# Mutating a minibinder against a ribosomal protein N-acetylase

The target was an acetyltransferase, a ribosomal protein N-acetylase from Alphaproteobacteria.

Target sequence: MSFPPAKIESSRLFLRRAQLRDASAIFDGYGHDAEVIRYLSWHSHQSIKDTRDYLRQVKEDWDQGKSYTYAICLEKDSPLIGMVMMRVRDERATFGYAMGRNYWGKGYVPEALSTLIDLALAQPDIWRAEAYCDVENISSARVMEKVGMTYEGVLRRWTRHPNVSDAPRDCLMYSKVK

Starting binder: DEEERSEEKRELKEDYNPQADILLAYMQRLQERARNSSDPEEIEQARERFEQALASFLQAVERYQQQLAEID

Computed backbone of the complex, before any changes:
């Protein structure tokens, strides 16, 4: 079985590669929702064309092994409600996610993230799963705690969150190791 | 111009049609599931998911109409 698999099932979710046909679901669901995108690494999408361009990059990144973006769905053949992303570099897997506001508070992100983390750590050459969030993003920190990740500390001026500040942001680092 | 606006409208429809098709088919399956199931938990889940899908469908229609008006 190749890693990462193109399709994954968990107890309540169906994960599949994000595709161009997801453009309107992403754009309408959170592509320009200030609350959803506040701590993401990309600017608000001004039109659905921006979302299509993003998805073309997502496909190319997956095909090149640079990054793997999954659509989160409630079941097979249902609409995208969020995304979970994984990047493998060296012996580490780094994770991120976004969830449409109407689906917050139902445990979907912890389930999707836990499923991908378990798959990554099952690989013989991946020793560490990690995720980080803006120091002000308490909801994301709680998600990482729910999936059993260990808080490791603050990464100062770690990355940009363009919807928060023009300067790089301090982030909380969490990990899970095998 | 009018030809450019017509092309923009066509592209907008092509972006939204797949989501609309998926949502309508999904809502139909959820209605059938709720109608035909004898499991109260399955019925409640199907109804909740139907309401969420309906909200998403109405939001998509509203967004489509807003963008269409901006082209005109």
């Amino acid at each position: 079985m190749s890693f990462p698999p193109a399709k994954i099932e968990s107890s309540r979710l169906f994960l599949r590669r994000a595709q161009l046909r997801d453009a309107s679901a992403i754009f309408d669901g959170y592509g320009h929702d200030a609350e959803v995108i506040r701590y993401l690494s990309w600017h608000s999408h001004q039109s659905i064309k921006d979302t299509r361009d993003y998805l073309r990059q997502v496909k190319e990144d997956w095909d090149q092994g640079k990054s793997y973006t999954y659509a989160i769905c409630l079941e097979k053949d249902s609409p995208l409600i969020g995304m979970v992303m994984m990047r493998v570099r060296d012996e580490r897997a780094t994770f991120g996610y976004a969830m449409g506001r109407n689906y917050w508070g139902k445990g979907y992100v912890p389930e999707a993230l836990s499923t991908l983390i378990d798959l990554a750590l099952a690989q013989p050459d991946i020793w560490r799963a990690e995720a980080y969030c803006d120091v002000e993003n308490i909801s994301s920190a709680r998600v990482m705690e729910k999936v059993g990740m260990t808080y490791e500390g603050v990464l100062r001026r770690w990355t940009r969150h363009p919807n928060v500040s023009d300067a790089p942001r301090d982030c909380l680092m969490y990990s899970k190791v095998k | 111009d009018e030809e450019e606006r017509s092309e923009e409208k066509r592209e907008l429809k092509e972006d939204y049609n797949p989501q609309a098709d998926i949502l309508l088919a999904y809502m139909q399956r959820l209605q059938e599931r709720a109608r035909n199931s004898s499991d109260p938990e399955e019925i409640e889940q199907a109804r909740e998911r139907f309401e969420q899908a309906l909200a998403s469908f109405l939001q998509a229609v509203e967004r489509y109409q807003q963008q269409l008006a901006e082209i005109d």

Nothing here was measured: every structure and every effect on binding was predicted by computation.

## D15N, E48A and Q67G

The first mutant removed negative charges from the binder's first helix (D15N) and second helix (E48A), and put a glycine near the end of the second (Q67G). The parent, here the starting design, had no reliable placement on the target, so the old residues had no assignable partners. Scored against the target, the mutant showed a loss in predicted affinity. Its placement was also uncertain. Glycine may have weakened the helix, but the three effects could not be separated.

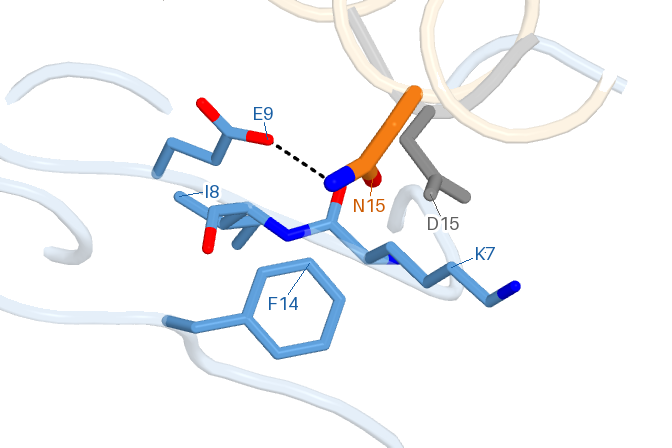
D15N near target K7, I8, E9 and F14, with the old binder overlaid on the new pose, the old side chain gray, the new one orange and target residues blue. In every panel, a dashed line is a polar contact in that particular model; some don't hold up in repeat predictions, and the text doesn't count them.

## R29M

R29M swapped a charged first-helix residue, with no known partner, for a flexible hydrophobic one. The mutant's predicted binding underperformed the parent's. Neither design docked convincingly, so no contact could explain the drop.

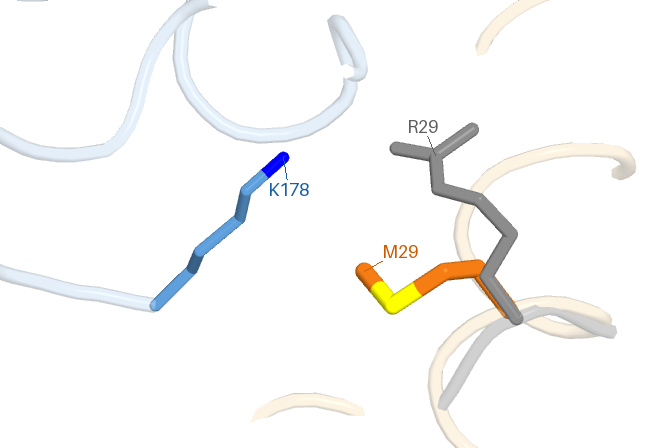
R29M near target K178, with the old binder overlaid on the new pose.

## S56N

On the second helix, S56N replaced a small hydroxyl side chain of unknown contacts with an amide. The mutant was predicted to keep about the parent's affinity. Its position on the target remained unresolved, and the mutation was set aside.

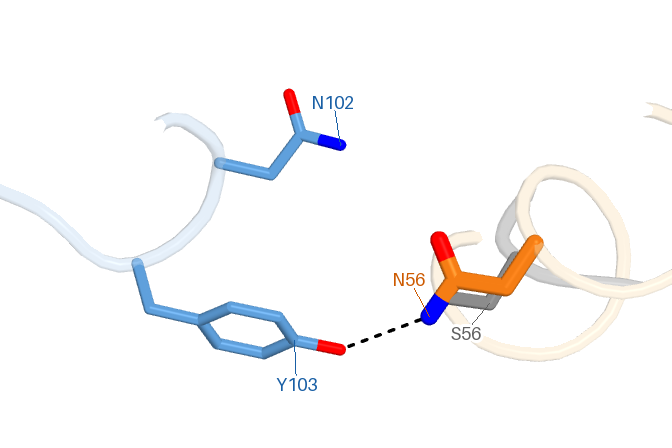
S56N with target N102 and Y103.

## A60M

A60M added hydrophobic bulk one turn farther along, where the alanine likewise had no assignable partner. With this mutation, the binder was expected to bind about equally well. No dependable binding mode emerged, and the starting design remained the parent.

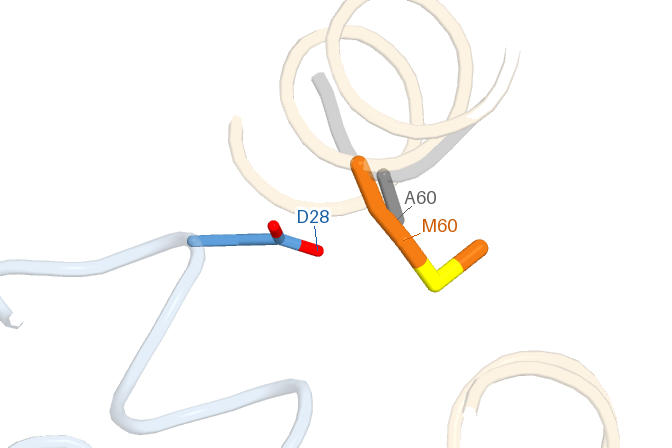
A60M with target D28.

## Q52I, A53T and Q59K

Three second-helix residues, none with established contacts, changed together. Q52I, A53T and Q59K: predicted binding improved over the parent, and this mutant became the new parent.

The binder now had a well-defined pose. Its I52 lay against target loop residues N102 and Y103, T53 grazed target P79, and K59 rested on target D28. A hydrophobic side chain beside a tyrosine ring and a positive one beside an aspartate were both plausible gains, but neither could be credited separately.

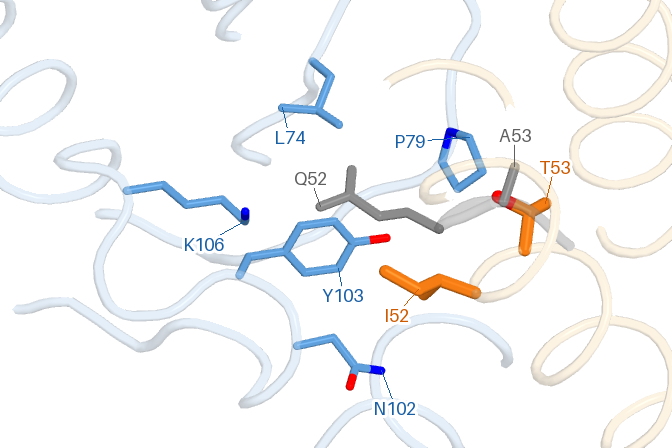
Q52I and A53T with target L74, P79, N102, Y103 and K106.

## I22M, R49M and K59Q

This mutant altered both helices. In the parent, I22 sat against target R21 and P79, R49 leaned on target L74 and hydrogen-bonded to target Y108, and K59 met target D28. Evaluated against the target, the triple mutant lost predicted affinity and was dropped. It also lost its defined pose. Reshaping position 22 or removing two positive charges could each have contributed.

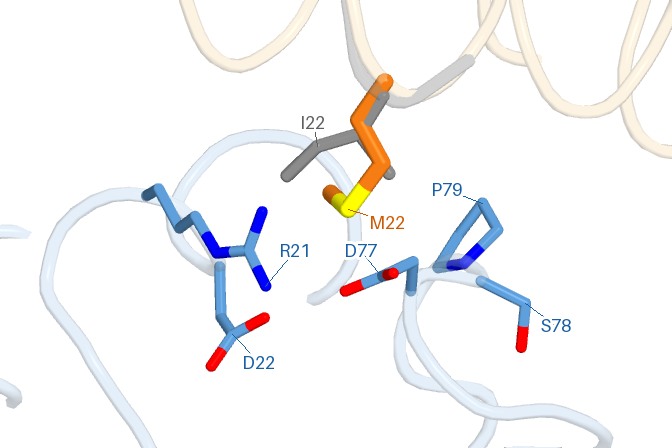
I22M with target R21, D22, D77, S78 and P79.

## R49D

R49D shortened the second-helix residue that reached target L74 and Y108, and reversed its charge. The mutant's modelled binding paralleled the parent's, so R49 stayed. The aspartate only brushed target L74 and Y103, and binder K59 lost its contact with target D28. Apparently neither that contact nor the hydrogen bond to Y108 was essential.

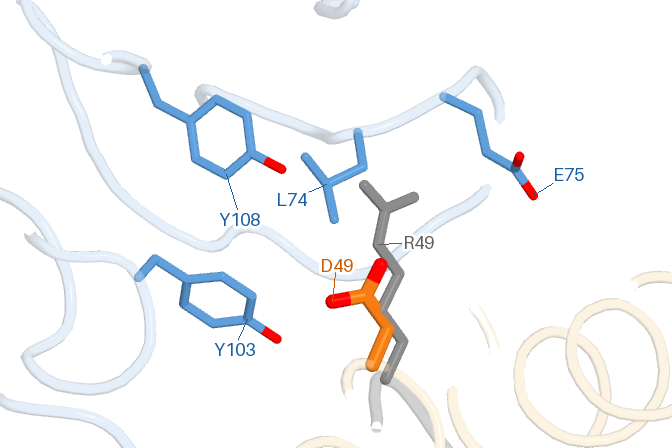
R49D with target L74, E75, Y103 and Y108.

## Q19M

Q19M removed the amide from a first-helix glutamine that contacted target R21, A23 and S24 and hydrogen-bonded to the S24 backbone. The mutant was expected to retain roughly the parent's affinity and was not adopted. Methionine kept only the contact with S24, without the hydrogen bond. That bond may have been worth little overall, since an amide must give up bonds to water to form one with a protein.

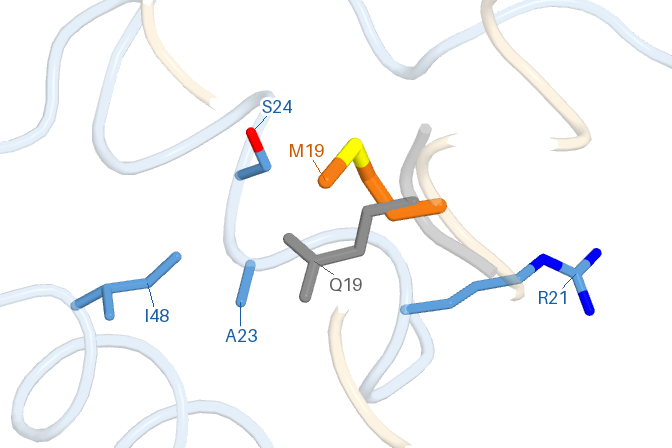
Q19M with target R21, A23, S24 and I48.

## I22R

I22R put a long, positive side chain where the binder's isoleucine had nestled against target R21 and P79. With this mutation, the binder was predicted to bind far worse, and I22 stayed. The mutant could no longer be placed reliably. Arginine was probably too long for the space, and its charge may have been repelled by target R21.

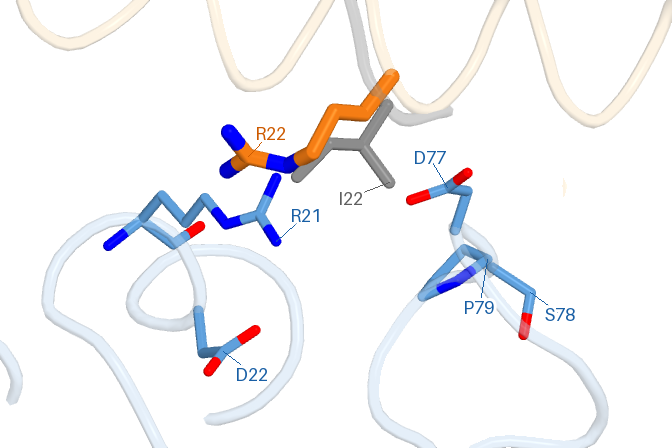
I22R overlaid on the parent's pose, with target R21, D22, D77, S78 and P79.

## S56N with Q52I, A53T and Q59K in place

S56N was tried again, now in a parent whose serine lightly touched target D28. This time, predicted binding improved over the parent, and the mutation was carried forward.

The asparagine made only glancing contact with target D28 and G29. Elsewhere, binder K59 gained a hydrogen bond to the D28 backbone, while binder R63 lost one to target S24. The benefit may have come from a small shift in how the second helix sat. The earlier neutral result suggested that N56 needed the surrounding interface in place to help.

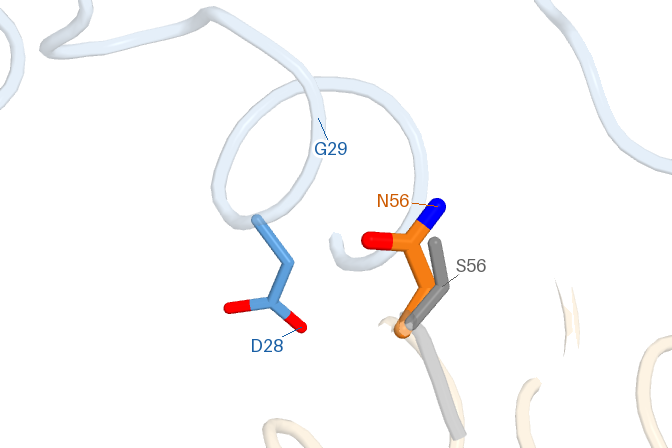
S56N with target D28 and G29.

## I52V

I52V trimmed one carbon from the binder side chain lying against target N102 and Y103. Scored against the target, this mutant showed a loss in computed affinity and was discarded.

Valine still reached both residues, though perhaps less snugly. Binder R49 traded its hydrogen bond to target Y108 for a salt bridge with target E75, binder Y26 hydrogen-bonded to E75, and binder Q19 picked up target A23. Those additions evidently did not compensate.

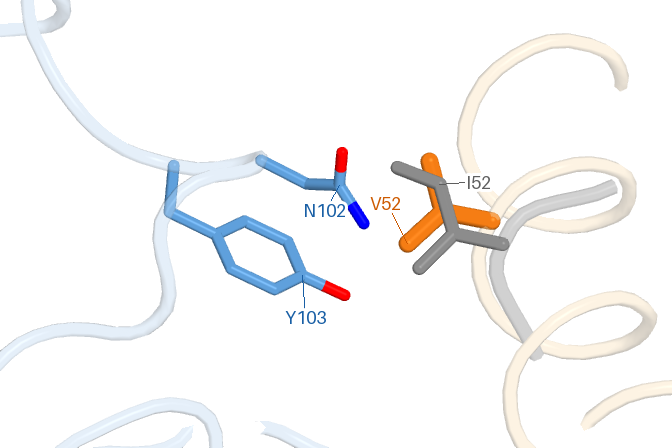
I52V with target N102 and Y103.

## R29G

R29G deleted a first-helix side chain that formed a salt bridge with target E75 and a hydrogen bond to the backbone of target D77. The mutant's predicted binding fell short of the parent's, so R29 was kept.

Glycine made no lasting contact. Binder Y26 gained a hydrogen bond to E75, while binder Q19 lost one to target S24. The likely costs were a weaker hold on the acidic loop and glycine's poor helix propensity. Methionine, a good helix former, had also fared worse here in the starting design, hinting that the arginine itself mattered.

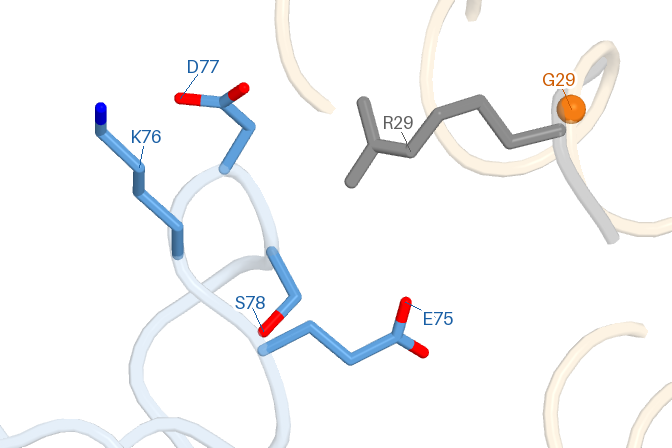
R29G with target E75, K76, D77 and S78.

## I52A

I52A cut the binder's isoleucine at target N102 and Y103 back to a methyl group. The mutant was predicted to lose affinity, and the parent stood.

Alanine only skimmed Y103. Binder Q19, Y26 and R49 rearranged as they had with valine; in addition, binder I22 lost target P79 and binder K59 lost its bond to the target D28 backbone. Together, the two truncations suggested that this loop needed isoleucine's full hydrophobic bulk.

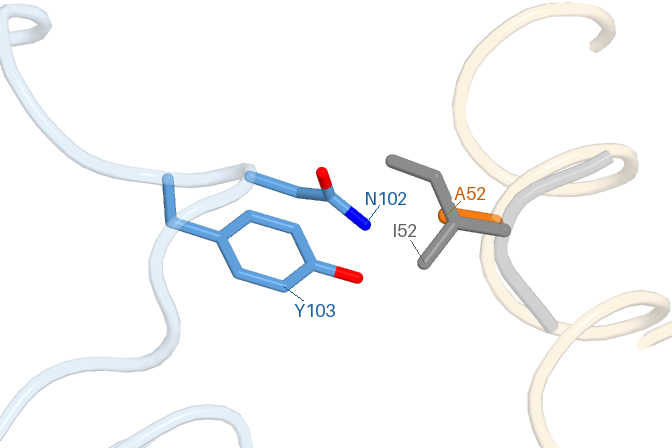
I52A with target N102 and Y103.

## D15F

D15F placed an aromatic ring on the first helix, replacing an aspartate that formed a salt bridge with target R52. With this mutation, the binder was expected to bind better, and the mutant became the parent.

Phenylalanine settled against target L20, A23, I48 and R52. Binder R63 regained its hydrogen bond to target S24, although binder Q19 lost its packing against S24 and binder K59 its bond to the target D28 backbone. Covering a largely nonpolar patch was probably worth more than the salt bridge, which had to compete with water.

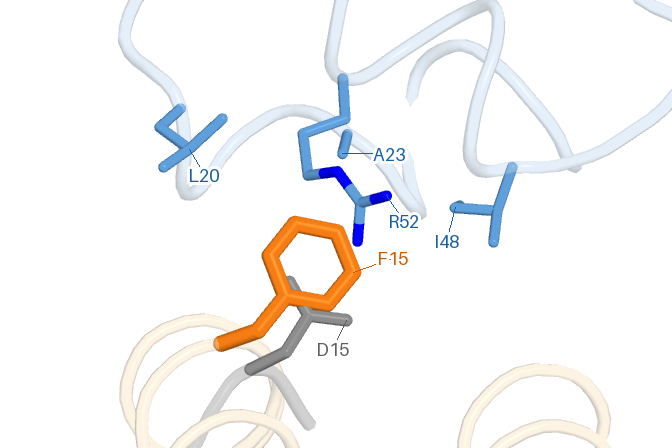
D15F with target L20, A23, I48 and R52.

## I22T

I22T introduced a smaller, more polar residue where the binder's isoleucine touched target R21, S78 and P79. Predicted binding held steady versus the parent, which kept I22. Threonine retained only the P79 contact. It shares isoleucine's beta branch, so the contrast with arginine suggested that a compact, uncharged shape mattered more here than hydrophobicity.

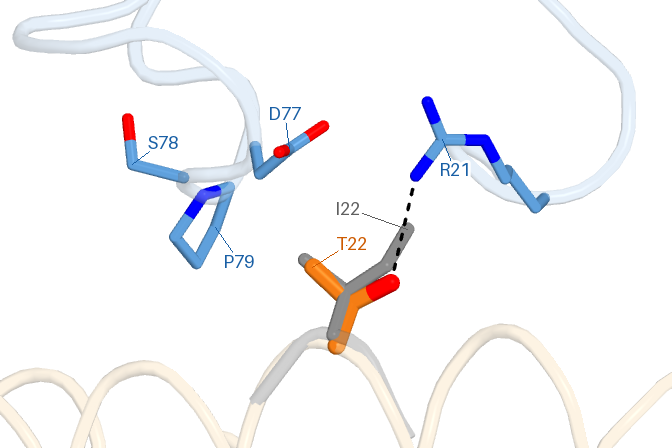
I22T with target R21, D77, S78 and P79.

## L23A

L23A shortened the neighbouring binder leucine, which also pressed against target P79. Assessed against the target, the mutant showed a gain in predicted affinity and became the parent.

Alanine scarcely reached P79, but on the binder's other helix E48 formed a salt bridge with target K106 and N56 made firmer contact with target D28. Removing bulk may have let both helices seat better, with alanine preserving the helical structure.

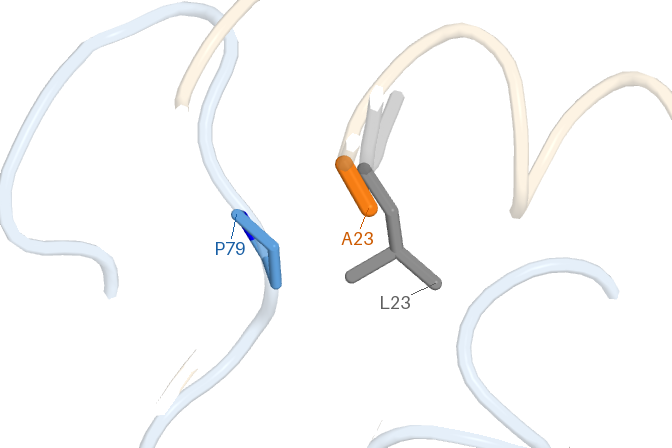
L23A with target P79.

## E42V

E42V replaced a second-helix glutamate that had no persistent contact with the target. The mutant's predicted binding roughly matched the parent's, and it was not kept. Valine found no stable partner either, as expected for a position outside the interface.

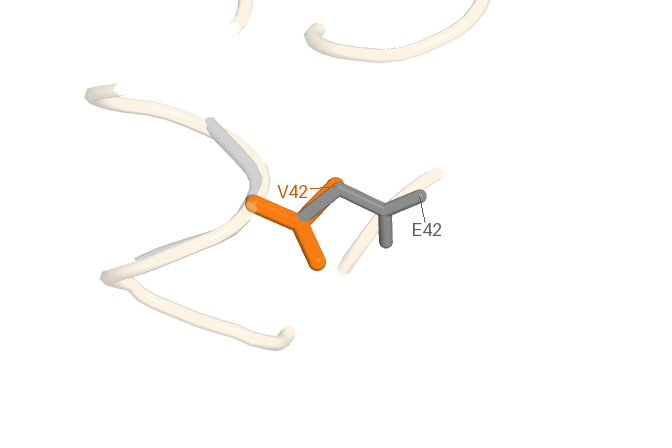
E42V, with no target residue close enough to draw.

## The resulting design and what the target favors

The best design was the L23A mutant, which also carried D15F, Q52I, A53T, S56N and Q59K. It was predicted to bind far better than the starting design, with a confidently modelled interface.

Final binder: DEEERSEEKRELKEFYNPQADIALAYMQRLQERARNSSDPEEIEQARERFEITLANFLKAVERYQQQLAEID

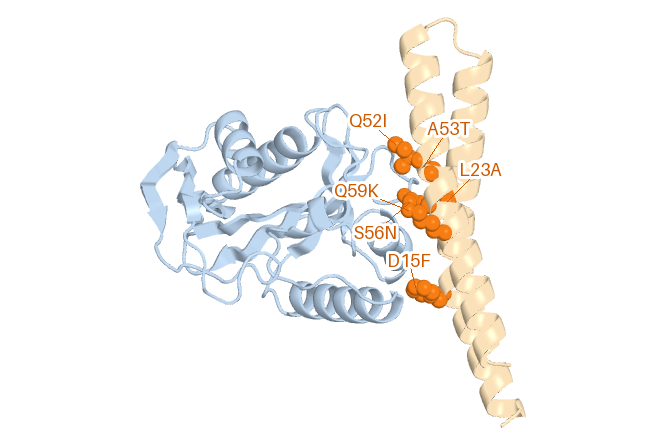
The whole final complex, with the target pale blue, the binder pale orange and the side chains that differ from the start as orange spheres.

The predictions favored two substantial hydrophobic anchors on the binder: an aromatic ring at position 15, against target A23, I48 and R52, and isoleucine at position 52, against target N102 and Y103. Around target P79 they favored restraint, with a compact, uncharged residue at binder position 22 and alanine over leucine at 23. Binder Y26 also covered this loop, but was never varied.

Among the polar positions, the predictions favored arginine at 29, facing target E75 and D77, and asparagine at 56, beside target D28, once the pose was established. Opposite charges also met elsewhere: binder R33 with target E75, binder E48 with target K106, and binder K59 and R63 with target D28. None of those four was mutated alone. Binder Q19 and R49 made hydrogen bonds, yet each tolerated a replacement.

The changes to avoid, according to the predictions, were a long positive side chain at binder position 22, a smaller residue at 52, and the loss of arginine at 29.